# A minibinder against a DUF2513 protein, side chain by side chain

The starting design is a 92-residue minibinder that lays three helices against the strands and loops of its target, a DUF2513 domain-containing protein from Anaerotignum. All structures and binding effects described here are computed predictions, not measurements.

Target sequence: MKLDLNCVRDILSTINDYAEPMYLPPDEFCKLLPEYNRSEILYCCRRLHEGNFLNVYFVELPDSFPYEVPRISYIGDLTFQGHEFLASIQEPDVWKRILSLFGKGCFASLKVVSELASSLTLEVLKAKINLGS

Starting binder sequence: GINGLTPEEFMEKILEPLLEEARREGITREDYRVWASATADLSRAVYFIVELLEAGRRGKQLRILIRQAEELSKEVRRLRREAIRRARARRR

Predicted structure:
């Protein structure tokens, strides 16, 4: 399954805007994102968790098979890094550039995407401030 | 509150005892996994409910988790009963 960066951004925004601590089972969480199907939402959540942007709670059993993919039990809050990632992609010019470089079928990790978004955001801010020209 | 269960404590105090019971009763691996997964979801829901109550948060999130815990409690009991019933039927 290919990574949809629009889904990733919408997940980050939805959790950021949630008025309470997030502890939702997957089916309740997916109701907050009706434009995406369940498998796509949860795929993005796993990638966000792997990048340390999102707390996800899994079920691991004592008799797990090797290479078994654990089931998602609950979706939690953004990490500090998750908030930073969201902040770095809120600038529309940065977001357009990220989408141009990675597209809907992103093959880079979300850590790489986040690092580039941070760099691009700094470039935009420096240009606006005119730091010594 | 009950937020002291580390992953290792959760495995030791909840999931491994369920596996030992499943072995004693002759419950299949498939039935154990469904029963234990529901028990894990219930245990986490209870943990989150207590955490929210201790923080004084009594909003929508708490209501969702309470409903979830009530439904899971019934389901866990049903799954255990059915697993034992099937195990006993196989021994006849």
């Amino acid at each position: 399954m290919k990574l949809d960066l629009n889904c990733v951004r919408d997940i980050l925004s939805t959790i950021n805007d949630y008025a309470e601590p997030m502890y939702l089972p997957p089916d309740e969480f997916c109701k907050l994102l009706p434009e995406y199907n369940r498998s796509e939402i949860l795929y993005c959540c796993r990638r966000l968790h792997e990048g340390n942007f999102l707390n996800v709670y899994f079920v691991e059993l004592p008799d797990s098979f090797p290479y078994e993919v654990p089931r998602i039990s609950y979706i939690g809050d953004l990490t500090f890094q998750g908030h930073e990632f969201l902040a770095s992609i809120q600038e529309p010019d940065v977001w357009k550039r990220i989408l141009s470089l990675f597209g809907k079928g992103c093959f880079a990790s979300l850590k790489v995407v986040s690092e580039l978004a941070s760099s691009l955001t700094l470039e935009v801010l420096k240009a606006k401030i005119n730091l010594g020209s | 509150g009950i937020n002291g269960l580390t992953p290792e404590e959760f495995m030791e105090k909840i999931l491994e005892p369920l596996l030992e019971e499943a072995r004693r009763e002759g419950i299949t691996r498939e039935d154990y996994r469904v029963w234990a997964s529901a028990t894990a979801d219930l245990s986490r829901a209870v943990y989150f409910i207590v955490e929210l109550l201790e923080a004084g948060r009594r909003g929508k999130q708490l209501r969702i988790l309470i409903r979830q815990a009530e439904e899971l409690s019934k389901e866990v009991r049903r799954l255990r009963r059915e697993a034992i019933r099937r195990a006993r039927a196989r021994r006849r």

Helix 1 and the beginning of helix 2 hold the target loop around Leu61, Pro62 and Asp63. The middle of helix 2 crosses the target's strands at Tyr57, Ser73 and Tyr74. The end of helix 2, the following loop and helix 3 meet the target stretch from Tyr18 to Glu28.

Each variant is made from the current lead, the best design so far, which is initially the starting design.

## Around helices 2 and 3

The first variant changes arginine 57 to leucine, in a binder loop where the arginine rests on target Pro21. Its predicted affinity falls far below that of the current lead. No reliable bound arrangement emerges, so any explanation is an inference: this loop may need a flexible, polar side chain.

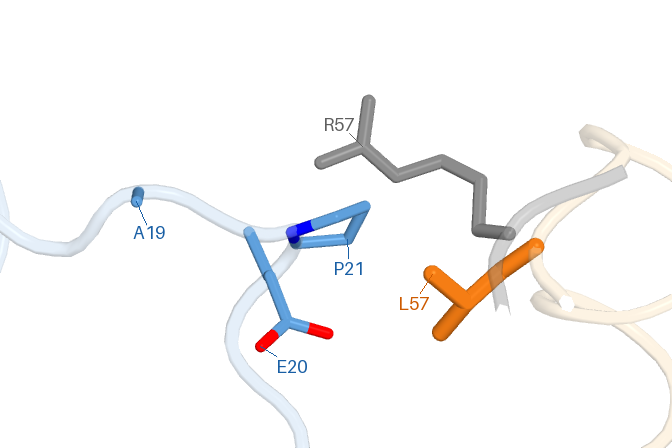
Arginine 57 to leucine near target Ala19, Glu20 and Pro21, with the old side chain gray, the new one orange and target residues blue. Throughout, dashed lines are the polar contacts of just the one model drawn; the discussion ignores those that don't recur across predictions.

Aspartate 41 to glutamate alters a helix 2 residue that forms a salt bridge with target Arg71 and hydrogen bonds to Ser73 and, through its backbone, Tyr74. Against the current lead, the prediction is far worse, and the pose is uncertain. The charge is unchanged, which suggests that side-chain length matters here.

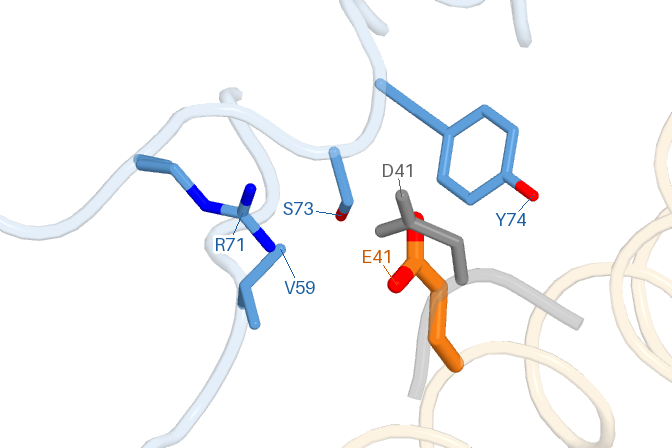
Aspartate 41 to glutamate, with target Val59, Arg71, Ser73 and Tyr74.

On helix 3, isoleucine 64 to tyrosine replaces a side chain lying against target Leu24 and Glu28. The mutation strongly disfavors modelled binding. New contacts cannot be assigned, but the ring may be too large for the space.

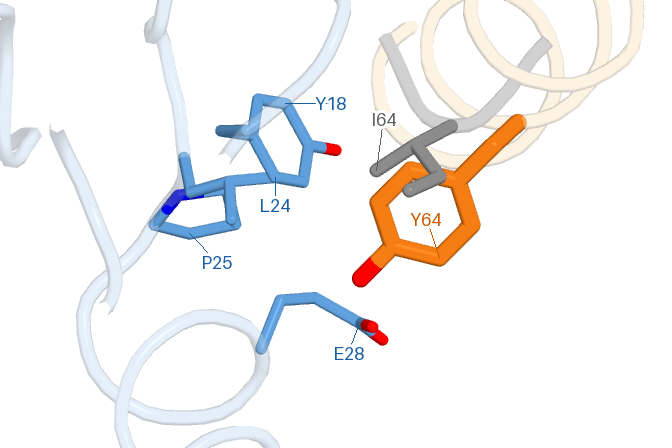
Isoleucine 64 to tyrosine, with target Tyr18, Leu24, Pro25 and Glu28.

One turn along, arginine 67 to isoleucine changes the salt-bridge partner of target Glu28. In this binder, it sharply reduces predicted binding. The complex is poorly defined, plausibly because isoleucine cannot replace the charge pairing.

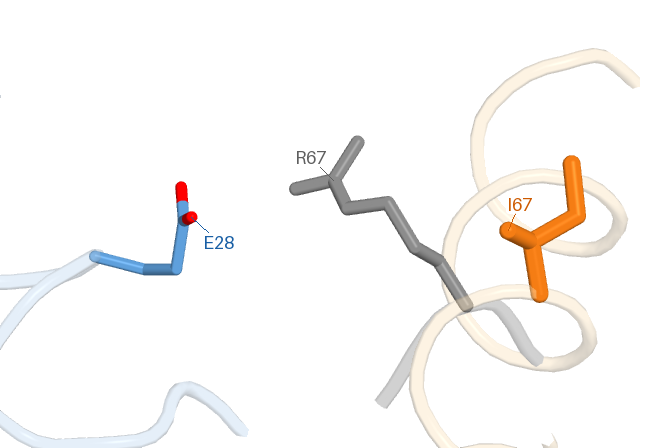
Arginine 67 to isoleucine, beside target Glu28.

## Helices 1 and 2 and the binder loop

Leucine 15 to methionine comes with alanine 40 to valine. The leucine sits against target Leu61 and Pro62, while the alanine grazes target Val59. The pair's computed affinity trails the current lead's by a wide margin. There is no dependable pose, and neither mutation can be blamed individually.

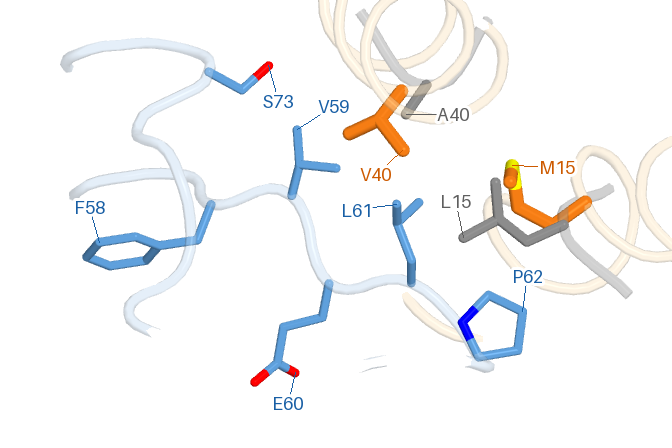
Leucine 15 to methionine and alanine 40 to valine, with target Phe58 through Pro62 and Ser73.

Another variant combines leucine 15 to alanine, at that same loop contact, with phenylalanine 48 to leucine, where the ring meets target Tyr23, Tyr57 and Tyr74. It is predicted to be far worse than the current lead. Its placement is unresolved; both mutations remove hydrophobic surface, and either could be responsible.

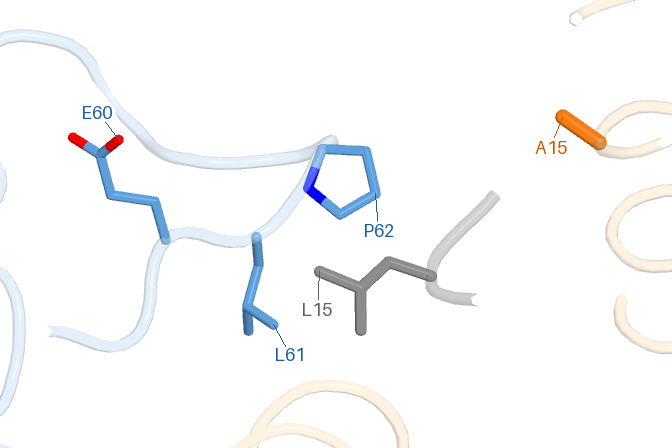
Leucine 15 to alanine, with target Glu60, Leu61 and Pro62.

Glutamate 51 to methionine replaces a helix 2 residue that hydrogen bonds to target Tyr23. The change heavily disfavors predicted binding and leaves no clear pose. Methionine is a poor hydrogen-bond acceptor, which may account for the loss.

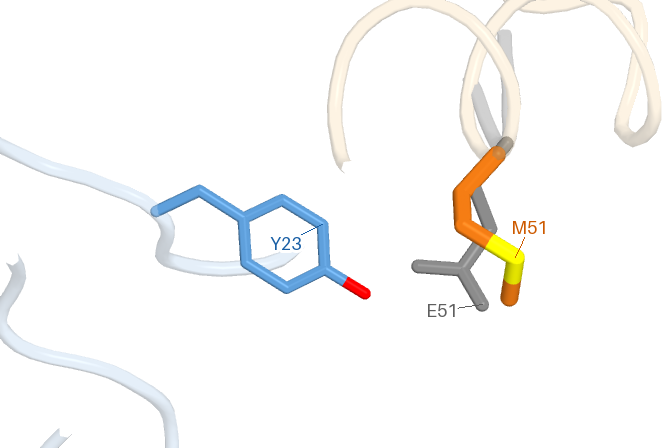
Glutamate 51 to methionine, beside target Tyr23.

Glycine 59 to histidine adds a side chain where the binder loop brushes target Glu20. Expected binding drops steeply, with no trustworthy complex to inspect. The loop may depend on backbone angles that glycine adopts most easily.

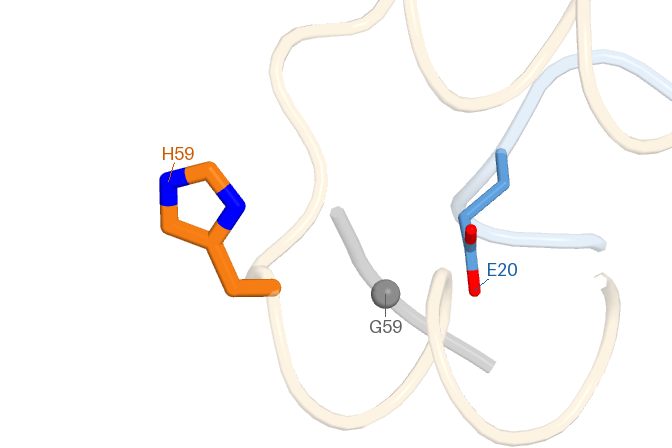
Glycine 59 to histidine, beside target Glu20.

## Along helix 1

Glutamate 12 to arginine reverses the charge of a binder residue with no persistent target contact. Its predicted affinity exceeds that of the current lead, and this variant takes over.

Arg12 makes no lasting contact either. Elsewhere, binder Pro7 now meets target Tyr57, binder Ala36 meets target Leu61, and binder Ser37 hydrogen bonds to target Arg71. Binder Met11 releases target Leu61 and Pro62, and binder Leu15 also leaves that proline. A positive charge may suit the acidic target loop, but direct contacts do not explain the gain.

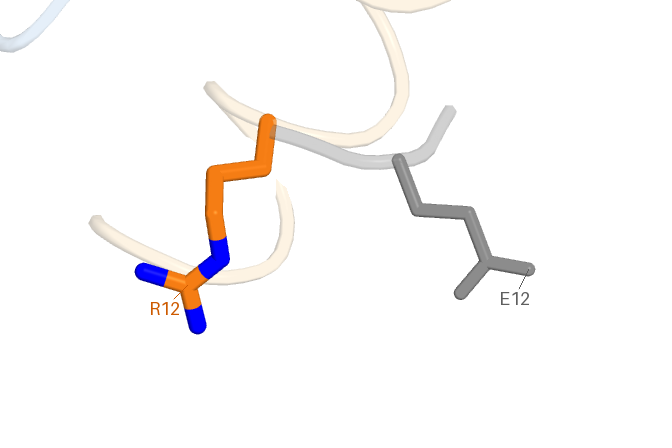
Glutamate 12 to arginine, with no target residue near enough to draw.

Next door, methionine 11 to isoleucine changes a residue that now only skims target Phe58 and Glu60. Compared with the current lead, the prediction is much worse. Ile11 finds no stable partner. Binder Asp41 and Ile64 gain contacts, but binder Pro7, Ala36 and Ala40 lose their packing, so the branched side chain may shift how the helices sit.

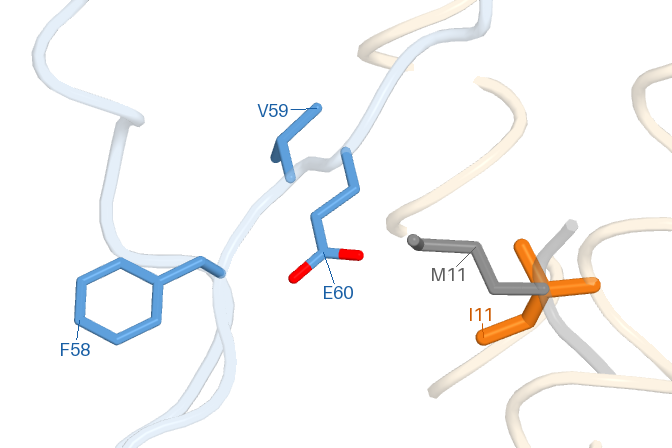
Methionine 11 to isoleucine, with target Phe58, Val59 and Glu60.

## Around target Tyr74

Alanine 45 to valine enlarges a helix 2 residue in faint contact with target Tyr74. It strongly disfavors computed binding, and the binder has no well-defined position. There may be room here for little more than a methyl group.

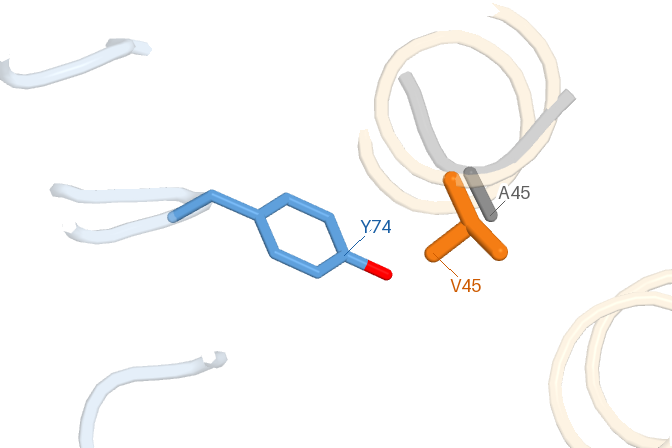
Alanine 45 to valine, beside target Tyr74.

Leucine 72 to tryptophan changes a helix 3 residue that just reaches the same target tyrosine. It greatly reduces predicted binding. With no reliable structure the cause is open, though the bulky indole could crowd the interface or the binder's own helices.

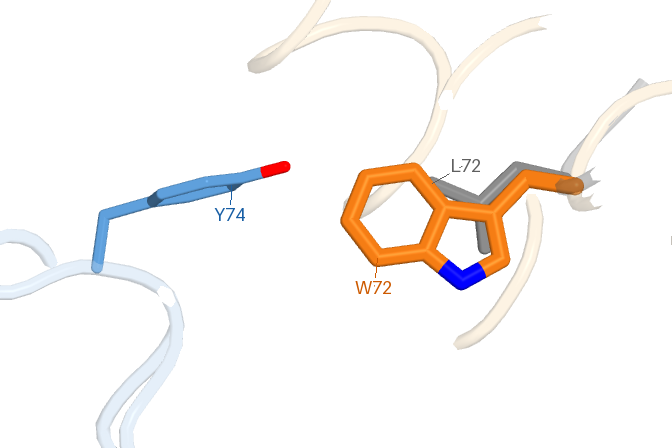
Leucine 72 to tryptophan, beside target Tyr74.

## The target loops at Asp63 and Glu20

Arginine 29 to proline falls early in helix 2. The arginine lies against target Asp63 and Phe65, pairing with the aspartate's charge and hydrogen bonding to its backbone. The variant's modelled affinity is far below the current lead's. Pro29 keeps only the Phe65 contact, and binder Tyr32 and Arg33 also stop packing against target Asp63. Losing that grip probably outweighs a new contact between binder Gln61 and target Leu24.

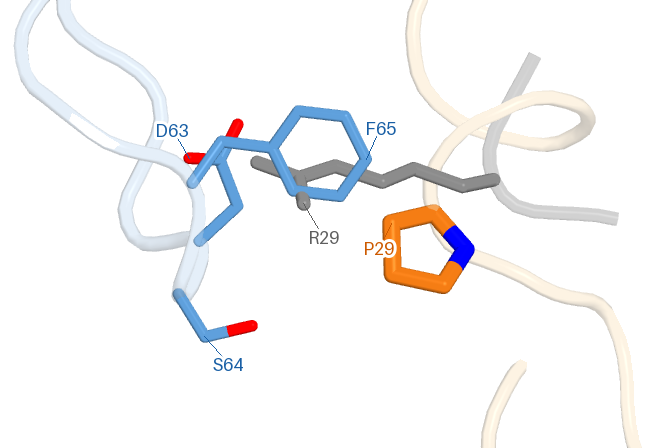
Arginine 29 to proline, with target Asp63, Ser64 and Phe65.

On helix 3, glutamine 61 to glutamate swaps an amide for a carboxylate. The glutamine nestles against target Glu20 and Tyr23, hydrogen bonding to target Tyr18, to the Tyr23 backbone and, through its own backbone, to Glu20. The prediction is far worse than for the current lead, with no settled pose. Glutamate's side chain cannot donate a hydrogen bond, and its charge may be unwelcome beside target Glu20.

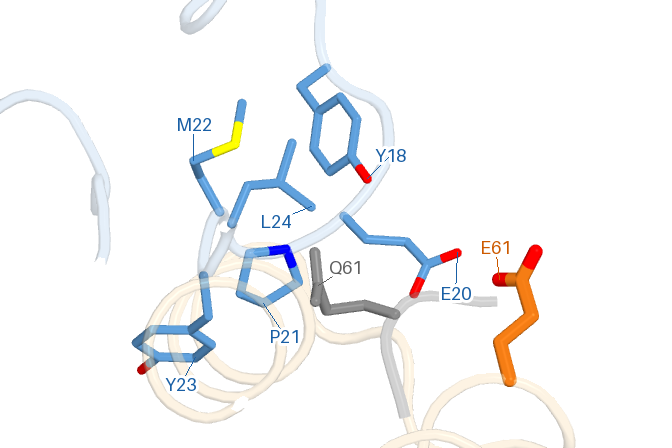
Glutamine 61 to glutamate, with target Tyr18 and Glu20 through Leu24.

Glutamine 61 to methionine puts a nonpolar chain into that same hydrogen-bonded site. The mutation favors predicted binding and joins Arg12 in the current lead.

Met61 keeps the backbone hydrogen bond to target Glu20 and packs among target Tyr18, Glu20, Met22, Tyr23 and Leu24. Binder Ile64 regains target Leu24, and the hydrogen bond to target Tyr74 from binder Gln68 gives way to one from the binder's Asp41 backbone. Broader packing by a flexible, uncharged chain appears to repay the lost side-chain hydrogen bonds.

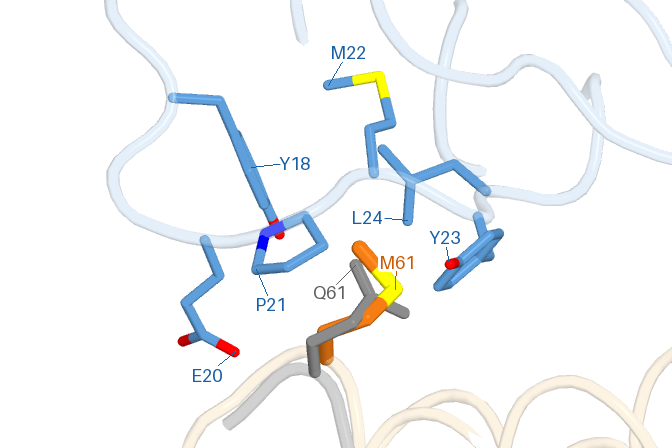
Glutamine 61 to methionine, with target Tyr18 and Glu20 through Leu24.

Leucine 19 to tyrosine is paired with methionine 61 to phenylalanine. The leucine touches target Pro62, and the methionine fills the site just described. Together they sharply reduce expected binding and leave the pose in doubt. A rigid ring may fit poorly at either position.

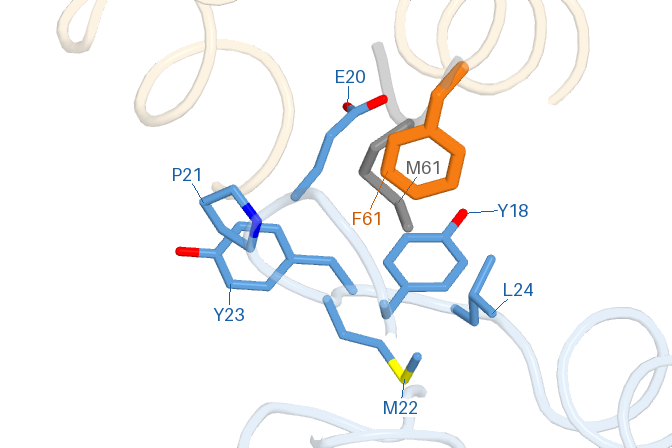
Methionine 61 to phenylalanine, with target Tyr18 and Glu20 through Leu24.

## The target's strands and flanking loops

Aspartate 41 to tyrosine revisits the binder's polar link to target Arg71, Ser73 and Tyr74. Predicted affinity lags far behind the current lead's, and no convincing complex forms. Taken with the glutamate result, this suggests that the site needs a short acidic side chain.

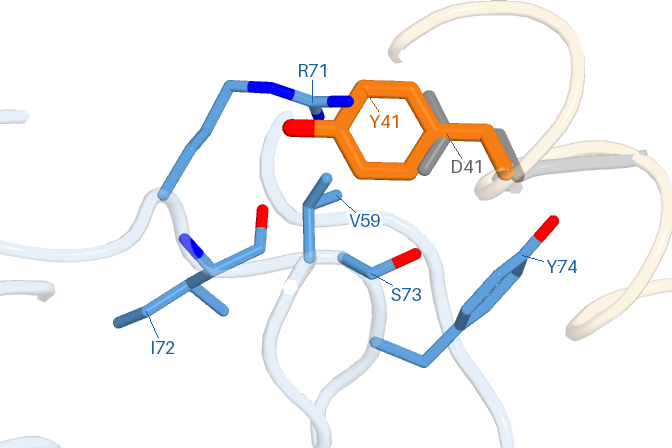
Aspartate 41 to tyrosine, with target Val59 and Arg71 through Tyr74.

Tyrosine 32 to phenylalanine comes with arginine 44 to tyrosine. Binder Tyr32 touches target Asp63, while binder Arg44 lies against target Tyr57 and Tyr74 and hydrogen bonds to the Phe58 backbone. The pair is predicted to be better than the current lead, and both mutations are kept.

Phe32 contacts target Pro62 as well as Asp63. Tyr44 preserves the arginine's contacts and adds packing against target Phe58 and Ser73. Binder Glu8 reaches target Tyr57, and binder Leu15 settles on target Leu61 and Pro62, although binder Ala36 loses its packing and Asp41 its backbone hydrogen bond. A tyrosine plausibly suits this aromatic patch by offering both a ring and a hydrogen-bond donor, but the credit cannot be divided between the mutations.

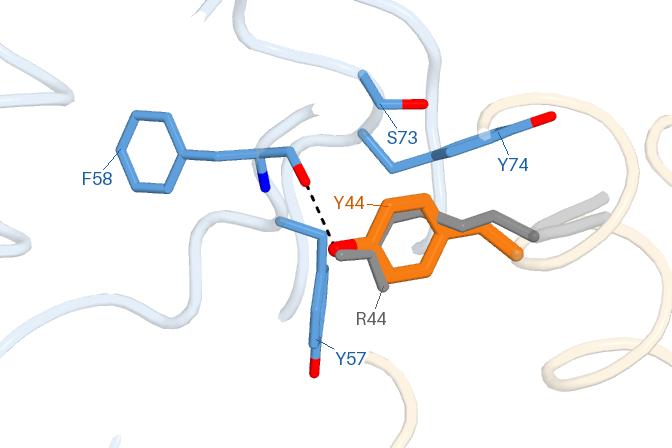
Arginine 44 to tyrosine, with target Tyr57, Phe58, Ser73 and Tyr74.

Alanine 45 to tryptophan and methionine 61 to tyrosine change the light contact with target Tyr74 and the packing in the target's Glu20 loop. Together they strongly disfavor modelled binding, and the binder cannot be placed reliably. Crowding at either site would fit the earlier variants.

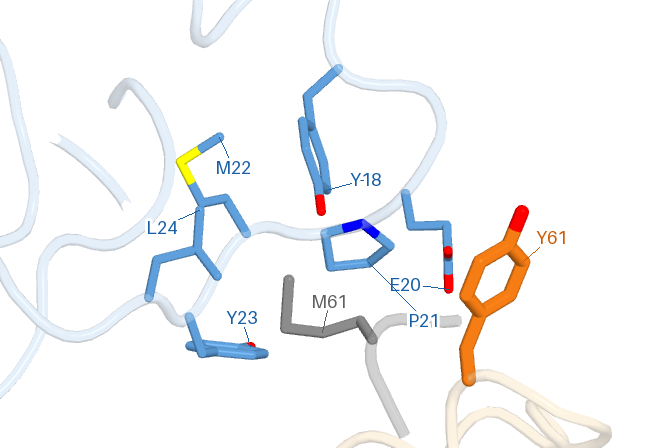
Methionine 61 to tyrosine, with target Tyr18 and Glu20 through Leu24.

## The whole interface

The best design carries glutamate 12 to arginine, tyrosine 32 to phenylalanine, arginine 44 to tyrosine and glutamine 61 to methionine. It is predicted to bind far better than the starting design, with a confidently modelled interface.

Final binder sequence: GINGLTPEEFMRKILEPLLEEARREGITREDFRVWASATADLSYAVYFIVELLEAGRRGKMLRILIRQAEELSKEVRRLRREAIRRARARRR

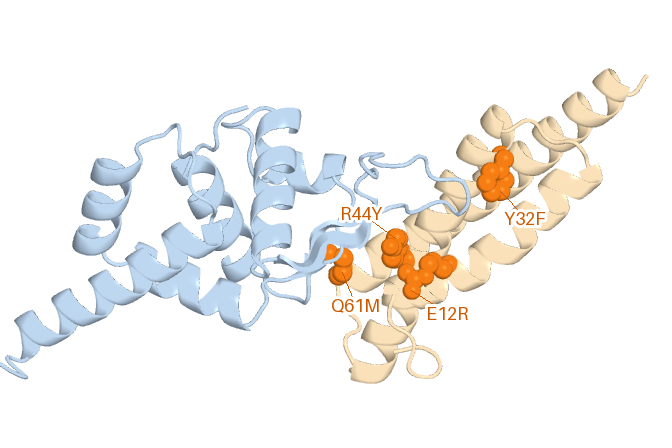
The final complex, with the target pale blue, the binder pale orange and side chains that differ from the start as orange spheres.

Over the target's strands, the predictions favor a binder with aromatic side chains at 44 and 48, aspartate at 41 and a small residue at 45. At the target's Asp63 loop, they favor binder arginines at 29 and 33, backed by nonpolar packing from 11, 15, 19 and 32, with arginine preferred over glutamate at 12. At the target's Glu20 loop, they favor a flexible methionine at binder position 61, flanked by Leu52, Arg57 and Ile64. Support for positions 15, 19, 32, 44 and 48 comes from paired mutations, and for 33 and 52 from contacts alone.

The predictions argue against extra bulk at binder positions 41, 45, 59, 64 and 72, isoleucine at 11, proline at 29, and negative charge or possibly rings at 61. They also favor keeping binder Glu51, Arg57 and Arg67 polar, even though only Arg57 retains a steady target contact in the final complex.